Target, a histidine kinase from Pseudoalteromonas aurantia: MYQLSQVQNLSTHLIWQECQLSALTSLYIADMKTLATQCHLRFIADIDILEATVFKTDKQKVDQIITNFAKNACLYTDSPEHIQLKVRVNTKYIFIQIDDSTPGVSETELNKLFERLYRIDESRSWALGGSGLGLSICEGLTHALEGNINLHHGKPEGLCVRLTLPIITTKE

Starting binder, a 66-residue minibinder: MRTIEVESEKGVSFQLDIDLSKGFSLDENVENVLSKAEAEPEINDDVLWVATKSIEILREILEELQ

Structure prediction before any mutation:
């Protein structure tokens, strides 16, 4: 189990840098296509961003969060279903969402899945295929980045995990 | 600019680049998908899935604009 002191240490060493959303999006599309192929899954990207969008964040930490979301989606999605990347932006926020086509779940079942995913991340096994970050660490990193993680019902089915990051342009 | 990419498990992939600022034509974009399907060496189940899903997403975009 990761300790609270490890999460706090990560947040105090953030490296805020200017990032292009289009460049991050292209990287995540390429990474998720590779991952989907390895898992024998179908892939959809649905991107609606302003190409010129620039914001300050810690790219390495965002990459870690997104990789965790993508690996978890592949873990819980069976062939021939698909995983999907959606990226959106408005005047205040960036939204990066990863969906799987797992049958829809109730709010109670969402809470159970969240708790189960937390437990699996802590126990880690070779059967899960990797070195993903725990959801508690992803929540801590996201909070440090002044963002939010949400889990929702997919439409028409599946589970949606969404990272919301503020568009930060004023850090001297 | 809205970009849709749909890929089958066996690597058939269509990419649609849609400039919504110029208005959205479902018919024009569906013709583009059908042209991509016709350009494939063989119209197999992978091509059909990618094309059908692309058209479903195009219809969803139309509904969002309504």
């Amino acid at each position: 189990m990761y300790q609270l002191s490890q999460v706090q240490n990560l947040s105090t060493h953030l490296i805020w840098q200017e990032c292009q959303l289009s460049a991050l999006t292209s990287l995540y599309i390429a990474d998720m296509k590779t991952l989907a192929t390895q898992c024998h899954l179908r892939f959809i990207a649905d991107i609606d961003i302003l190409e010129a969008t620039v914001f300050k964040t810690d790219k390495q930490k965002v990459d870690q969060i997104i990789t965790n979301f993508a690996k978890n989606a592949c873990l819980y999605t069976d062939s021939p279903e698909h995983i999907q990347l959606k990226v959106r932006v408005n005047t205040k926020y960036i939204f990066i969402q990863i969906d799987d086509s797992t049958p829809g779940v109730s709010e109670t079942e969402l809470n159970k899945l969240f708790e189960r995913l937390y437990r699996i991340d802590e126990s880690r096994s070779w059967a899960l295929g990797g070195s993903g970050l725990g959801l508690s660490i992803c929540e801590g990193l996201t909070h440090a980045l002044e963002g939010n993680i949400n889990l929702h019902h997919g439409k028409p089915e599946g589970l949606c995990v969404r990272l919301t990051l503020p568009i930060i342009t004023t850090k001297e | 600019m809205r970009t849709i990419e749909v890929e089958s498990e066996k690597g058939v992939s269509f990419q649609l680049d849609i400039d919504l600022s110029k208005g959205f034509s479902l018919d024009e974009n569906v013709e583009n998908v059908l042209s991509k399907a016709e350009a494939e060496p063989e119209i197999n189940d992978d091509v059909l899935w990618v094309a059908t899903k692309s058209i479903e997403i195009l219809r969803e975009i139309l509904e969002e604009l309504q």

The site centered on the target strand running from R42 to I49, with K33 on a helix nearby. The binder's first strand paired with it through backbone hydrogen bonds to target F43, A45 and I47, while the binder's second helix lay against target R42 and I44. All structures and binding effects described here were computed, not measured.

Each design was built from the running best, initially the starting binder, and compared with it. Replacements were carried forward only when predicted affinity improved.

## Design 1: V6K

Binder V6, in the first strand, rested against target I44. With lysine there, predicted affinity fell sharply, and no reliable binding pose emerged. A long, charged side chain was probably a poor substitute for valine, which favors strands and suits a hydrophobic neighbor.

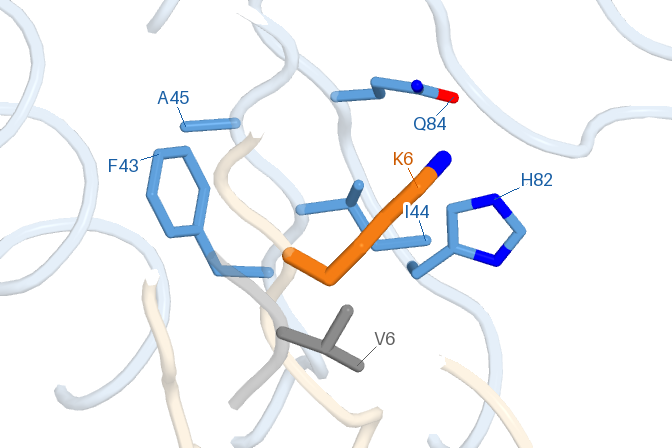
V6K overlaid on the earlier pose near target F43, I44 and A45, with the old side chain gray, the new one orange and target residues blue. In every panel, a dashed line is a polar contact in that particular model; the text counts only contacts that most of the models share.

## Design 2: R2Q+E9V

Binder R2 formed a salt bridge with target D46 and touched D48. Binder E9, in the loop after the first strand, touched target L41 and formed a salt bridge with R42. The pair was predicted to be severely damaging, leaving the pose uncertain. Both salt bridges became impossible, but their separate importance could not be judged here.

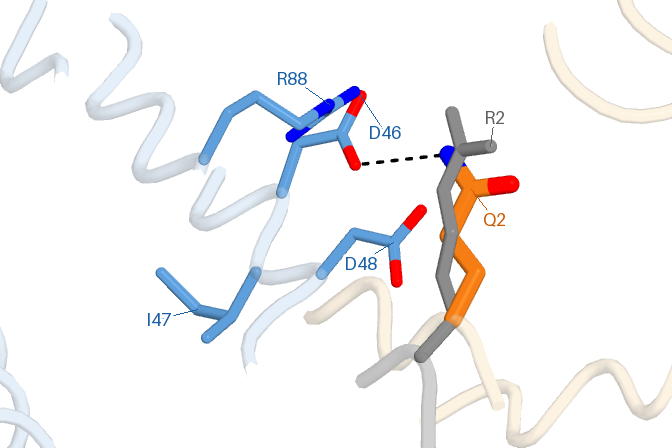
R2Q with target D46, D48 and R88.

## Design 3: W49E

Binder W49, on the second helix, lay against target R42. The glutamate design underperformed badly in silico and could not be placed with confidence. Although glutamate could in principle pair with arginine, tryptophan's broad aromatic face probably mattered more.

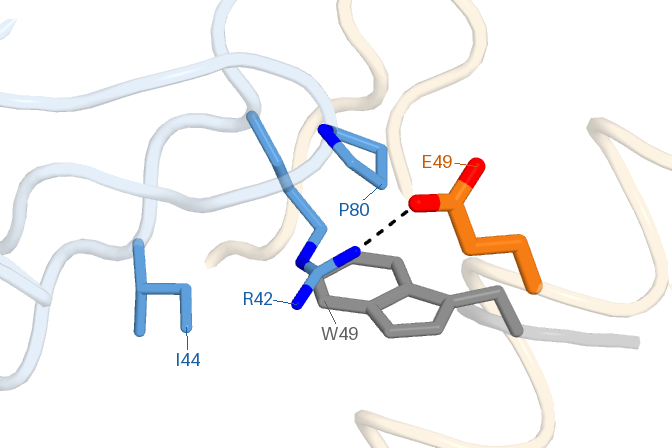
W49E with target R42, I44 and P80.

## Design 4: I57N

Binder I57, further along that helix, contacted target I44. Predicted affinity was far lower with asparagine, and no dependable complex formed in the model. As at position 6, a polar group likely disrupted the hydrophobic cover over I44.

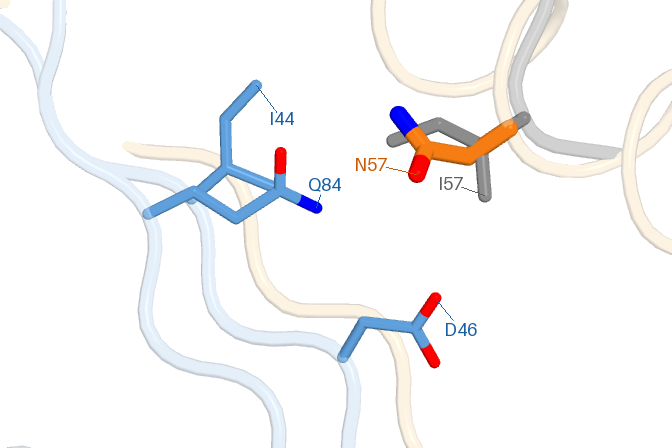
I57N with target I44, D46 and Q84.

## Design 5: E9Q

This replacement kept the shape of binder E9 but removed the charge that paired with target R42. The design was expected to be a much weaker binder, with no convincing pose. Such a large effect from so similar a side chain pointed to the salt bridge.

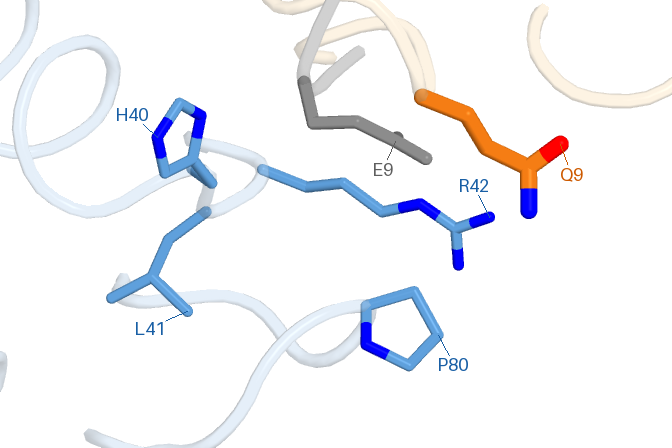
E9Q overlaid on the earlier pose, with target H40, L41 and R42.

## Design 6: E7D

Binder E7 formed a salt bridge with target K33 and a backbone hydrogen bond with F43. Shortening it to aspartate left predicted affinity about the same. D7 kept the backbone bond and touched K33 and F43 without the salt bridge, while binder E9 lost its packing against target L41 and R42. The bridge from position 7 therefore seemed dispensable.

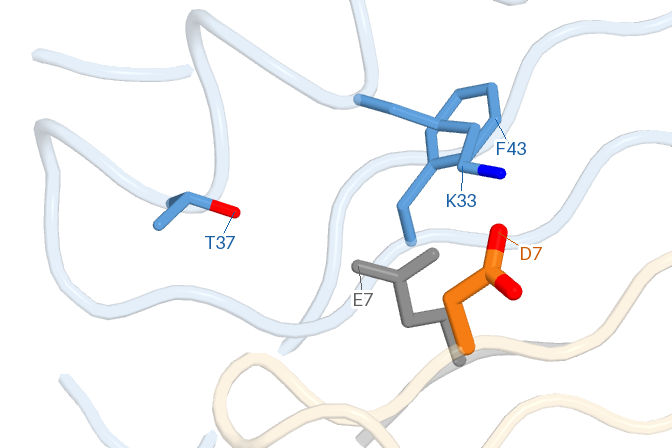
E7D with target K33, T37 and F43.

## Design 7: E7N+V30I

Binder E7 still paired with target K33, whereas V30, in the binder's first helix, had no consistent target contact. This design outperformed the starting binder in silico and became the running best.

N7 touched target K33 and F43, kept the strand pairing, and added hydrogen bonds to K33 and the F43 backbone. Binder E5 stopped packing against K33, and I30 stayed clear of the target. The new bonds offered a plausible explanation, although neither replacement was tested alone.

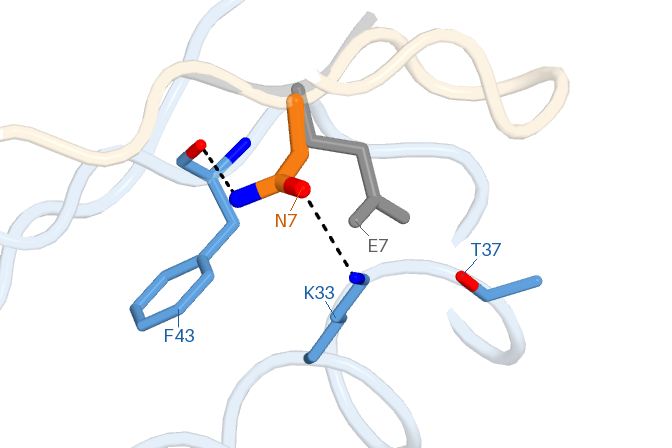
E7N with target K33, T37 and F43.

## Design 8: R2L

Binder R2 sat by target D46 and D48, with the like-charged target R88 also close. Predicted affinity decreased steeply with leucine, and the pose became unreliable. Any relief from repulsion by R88 was apparently outweighed by losing the salt bridge to D46.

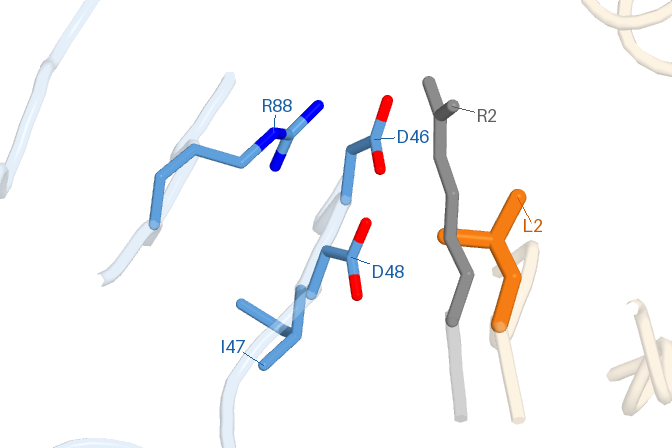
R2L overlaid on the earlier pose, with target D46, D48 and R88.

## Design 9: E9R

In the running best, binder E9 touched target H40, L41 and R42 and kept its salt bridge to R42. Reversing its charge lowered predicted affinity. R9 retained those neighbors, reached target P80 and hydrogen-bonded to S79, but placed a positive charge beside R42. The added contacts may have softened the penalty, which was smaller than for glutamine.

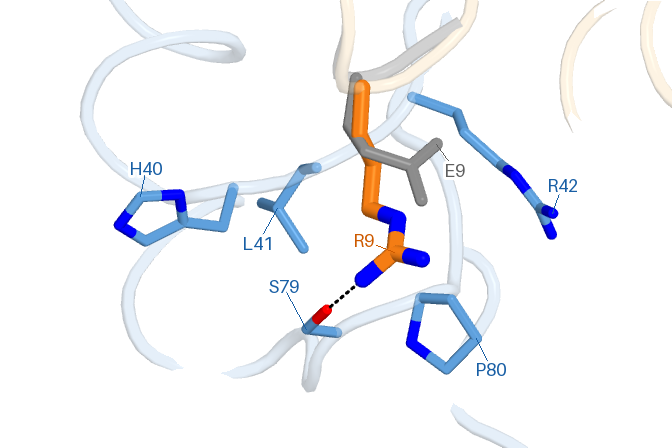
E9R with target R42, S79 and P80.

## Design 10: E5F

Binder E5 formed a salt bridge with target K33 and a backbone hydrogen bond with A45. Phenylalanine was predicted to be advantageous, and this design became the running best.

F5 kept the backbone bond and settled against target I29, K33 and F43. Binder M1 gained a backbone bond with target I49, and binder R2 a salt bridge with D48, while binder N7 lost its side-chain hydrogen bonds. Covering F43 and the hydrocarbon stem of K33 was probably worth more than an exposed charge pair.

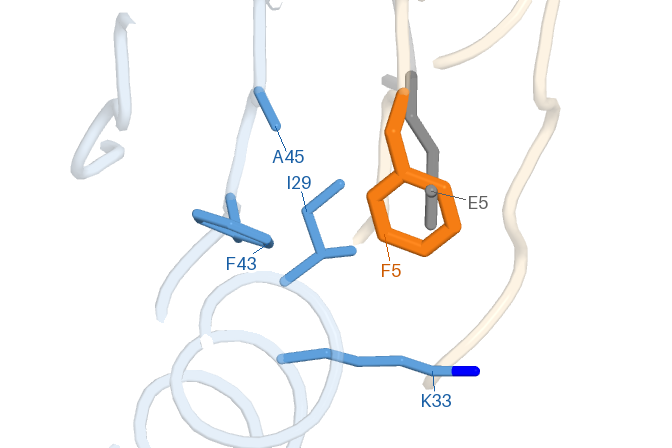
E5F with target I29, K33, F43 and A45.

## Design 11: N7M

Binder N7 now leaned on target K33 and F43, hydrogen-bonding only through its backbone. With methionine, predicted affinity increased, giving a new running best. M7 had the same partners, and binder F5 lost contact with target I29, so the contacts alone did not explain the gain. A flexible, nonpolar side chain may have suited this surface better than an amide without a partner.

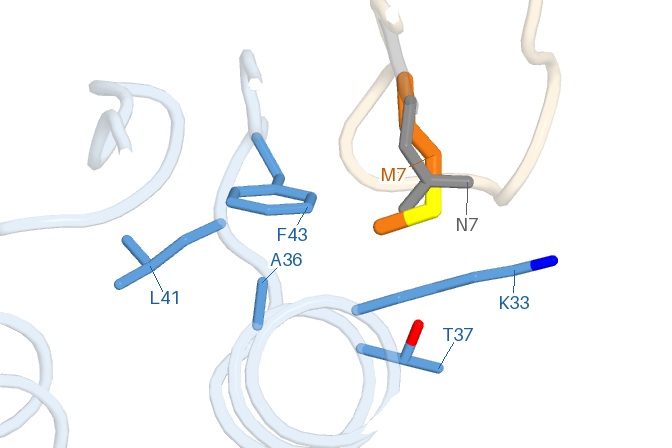
N7M with target K33, A36, T37 and F43.

## Design 12: E9K+W49K

Binder E9 and W49 both touched target R42, one through a salt bridge and the other through its ring. The double-lysine design was expected to be a far weaker binder and had no trustworthy pose. It removed both interactions and introduced positive charges likely to repel R42, though each replacement's share was unknown.

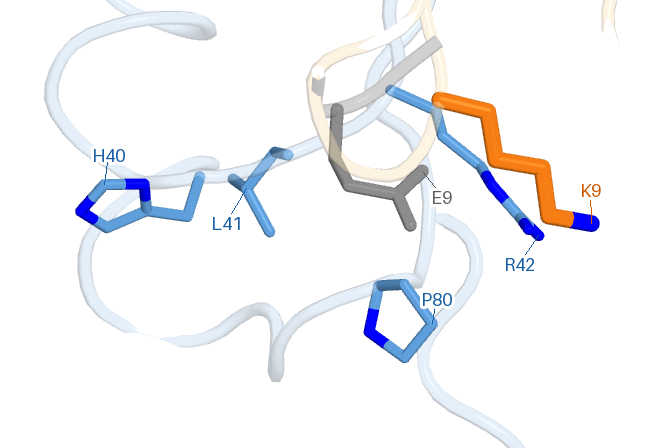
E9K overlaid on the earlier pose, with target H40, L41 and R42.

## Design 13: W49Q

Here binder W49, resting on target R42, was replaced alone. Glutamine underperformed in silico, though less drastically than glutamate had. Q49 still touched R42 and even hydrogen-bonded to it, but this apparently could not make up for the large ring.

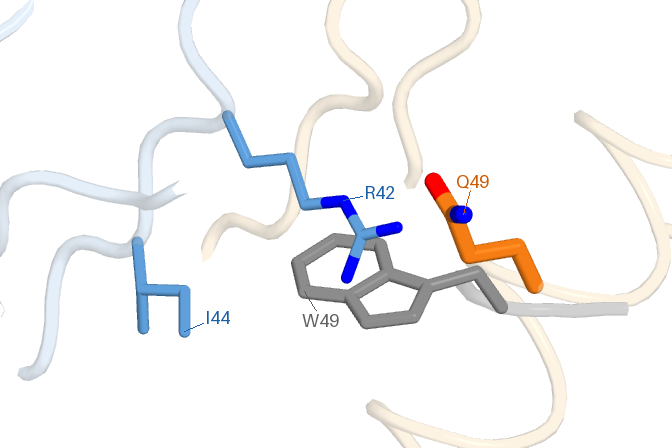
W49Q with target R42 and I44.

## Design 14: T3A+K53R

Binder T3 made a backbone hydrogen bond with target I47, and binder K53, on the second helix, lay against target I44. Predicted affinity was much lower, with no well-defined pose. Alanine can make the same backbone bond but favors strands less than threonine does, which was one possible cause. Arginine's bulkier tip near I44 was another.

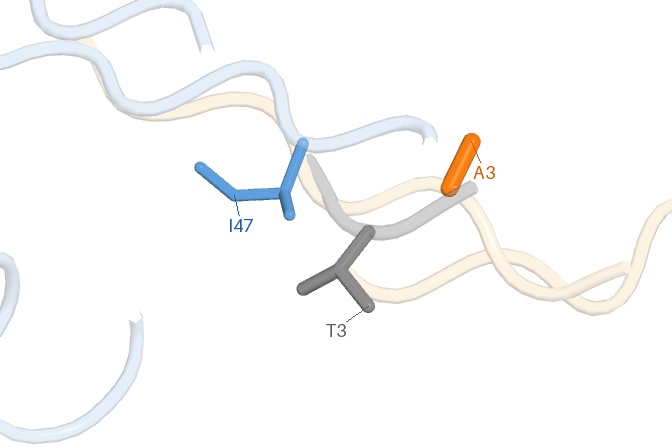
T3A overlaid on the earlier pose, with target I47.

## Design 15: S8G+I30V

Binder S8 only grazed target L41 and R42, and binder I30 had no lasting target contact. The pair was predicted to be tolerated, without a gain. G8 and V30 remained similarly peripheral, although binder E9 lost packing against target H40, L41 and R42. Since position 30 had reverted to valine, the result hinted that E7N explained the gain in design 7.

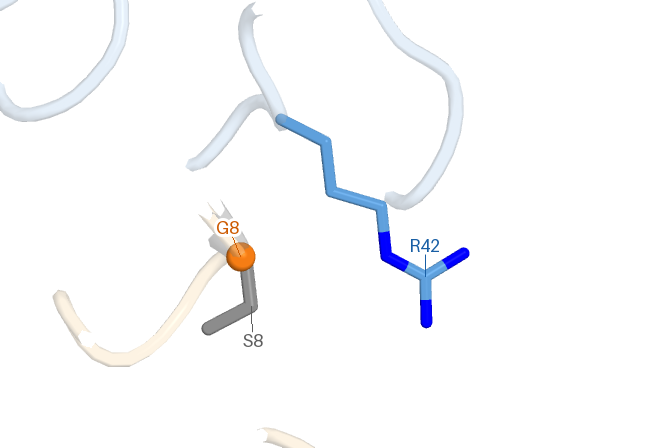
S8G with target R42.

## Design 16: T3R+K53R

Binder T3 again supplied the backbone bond to target I47, and binder K53 the contact with I44. Predicted affinity was essentially unchanged, so the running best stood. R3 and R53 each preserved the earlier interaction. Because K53R was tolerated here, the loss in design 14 more likely came from T3A or from that particular combination.

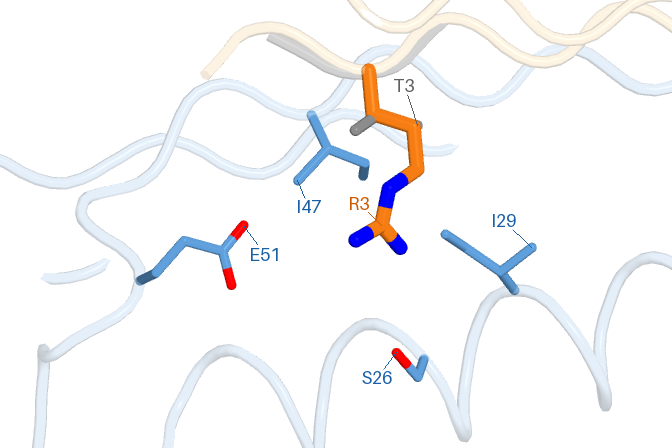
T3R with target S26, I29, I47 and E51.

## What the predictions favor

The best design overall was design 11, carrying E5F+E7M+V30I relative to the start. Its predicted affinity was far higher than the starting binder's, and its interface was modelled with confidence.

Final sequence: MRTIFVMSEKGVSFQLDIDLSKGFSLDENIENVLSKAEAEPEINDDVLWVATKSIEILREILEELQ

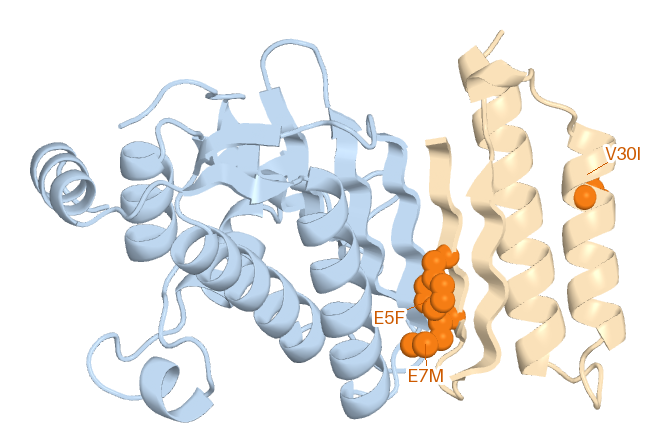
The final complex, with the target pale blue, the binder pale orange and side chains differing from the start as orange spheres.

The predictions favored a binder strand paired, through positions 3, 5 and 7, with the backbone of target I47, A45 and F43. Over target K33 and F43, phenylalanine at 5 and methionine at 7 did better than the original glutamates. Target I44 called for hydrophobic neighbors, valine at 6 and isoleucine at 57, while lysine or arginine appeared acceptable at 53.

Charge mattered at both ends of the strand, with binder R2 facing target D46 and D48, and binder E9 facing target R42, which also favored the ring of binder W49. Positions 8 and 30 appeared more permissive. The changes to avoid were removing either end's charge, putting a positive residue at 9, trading W49 for a polar side chain, making positions 6 or 57 polar and, less certainly, placing alanine at 3.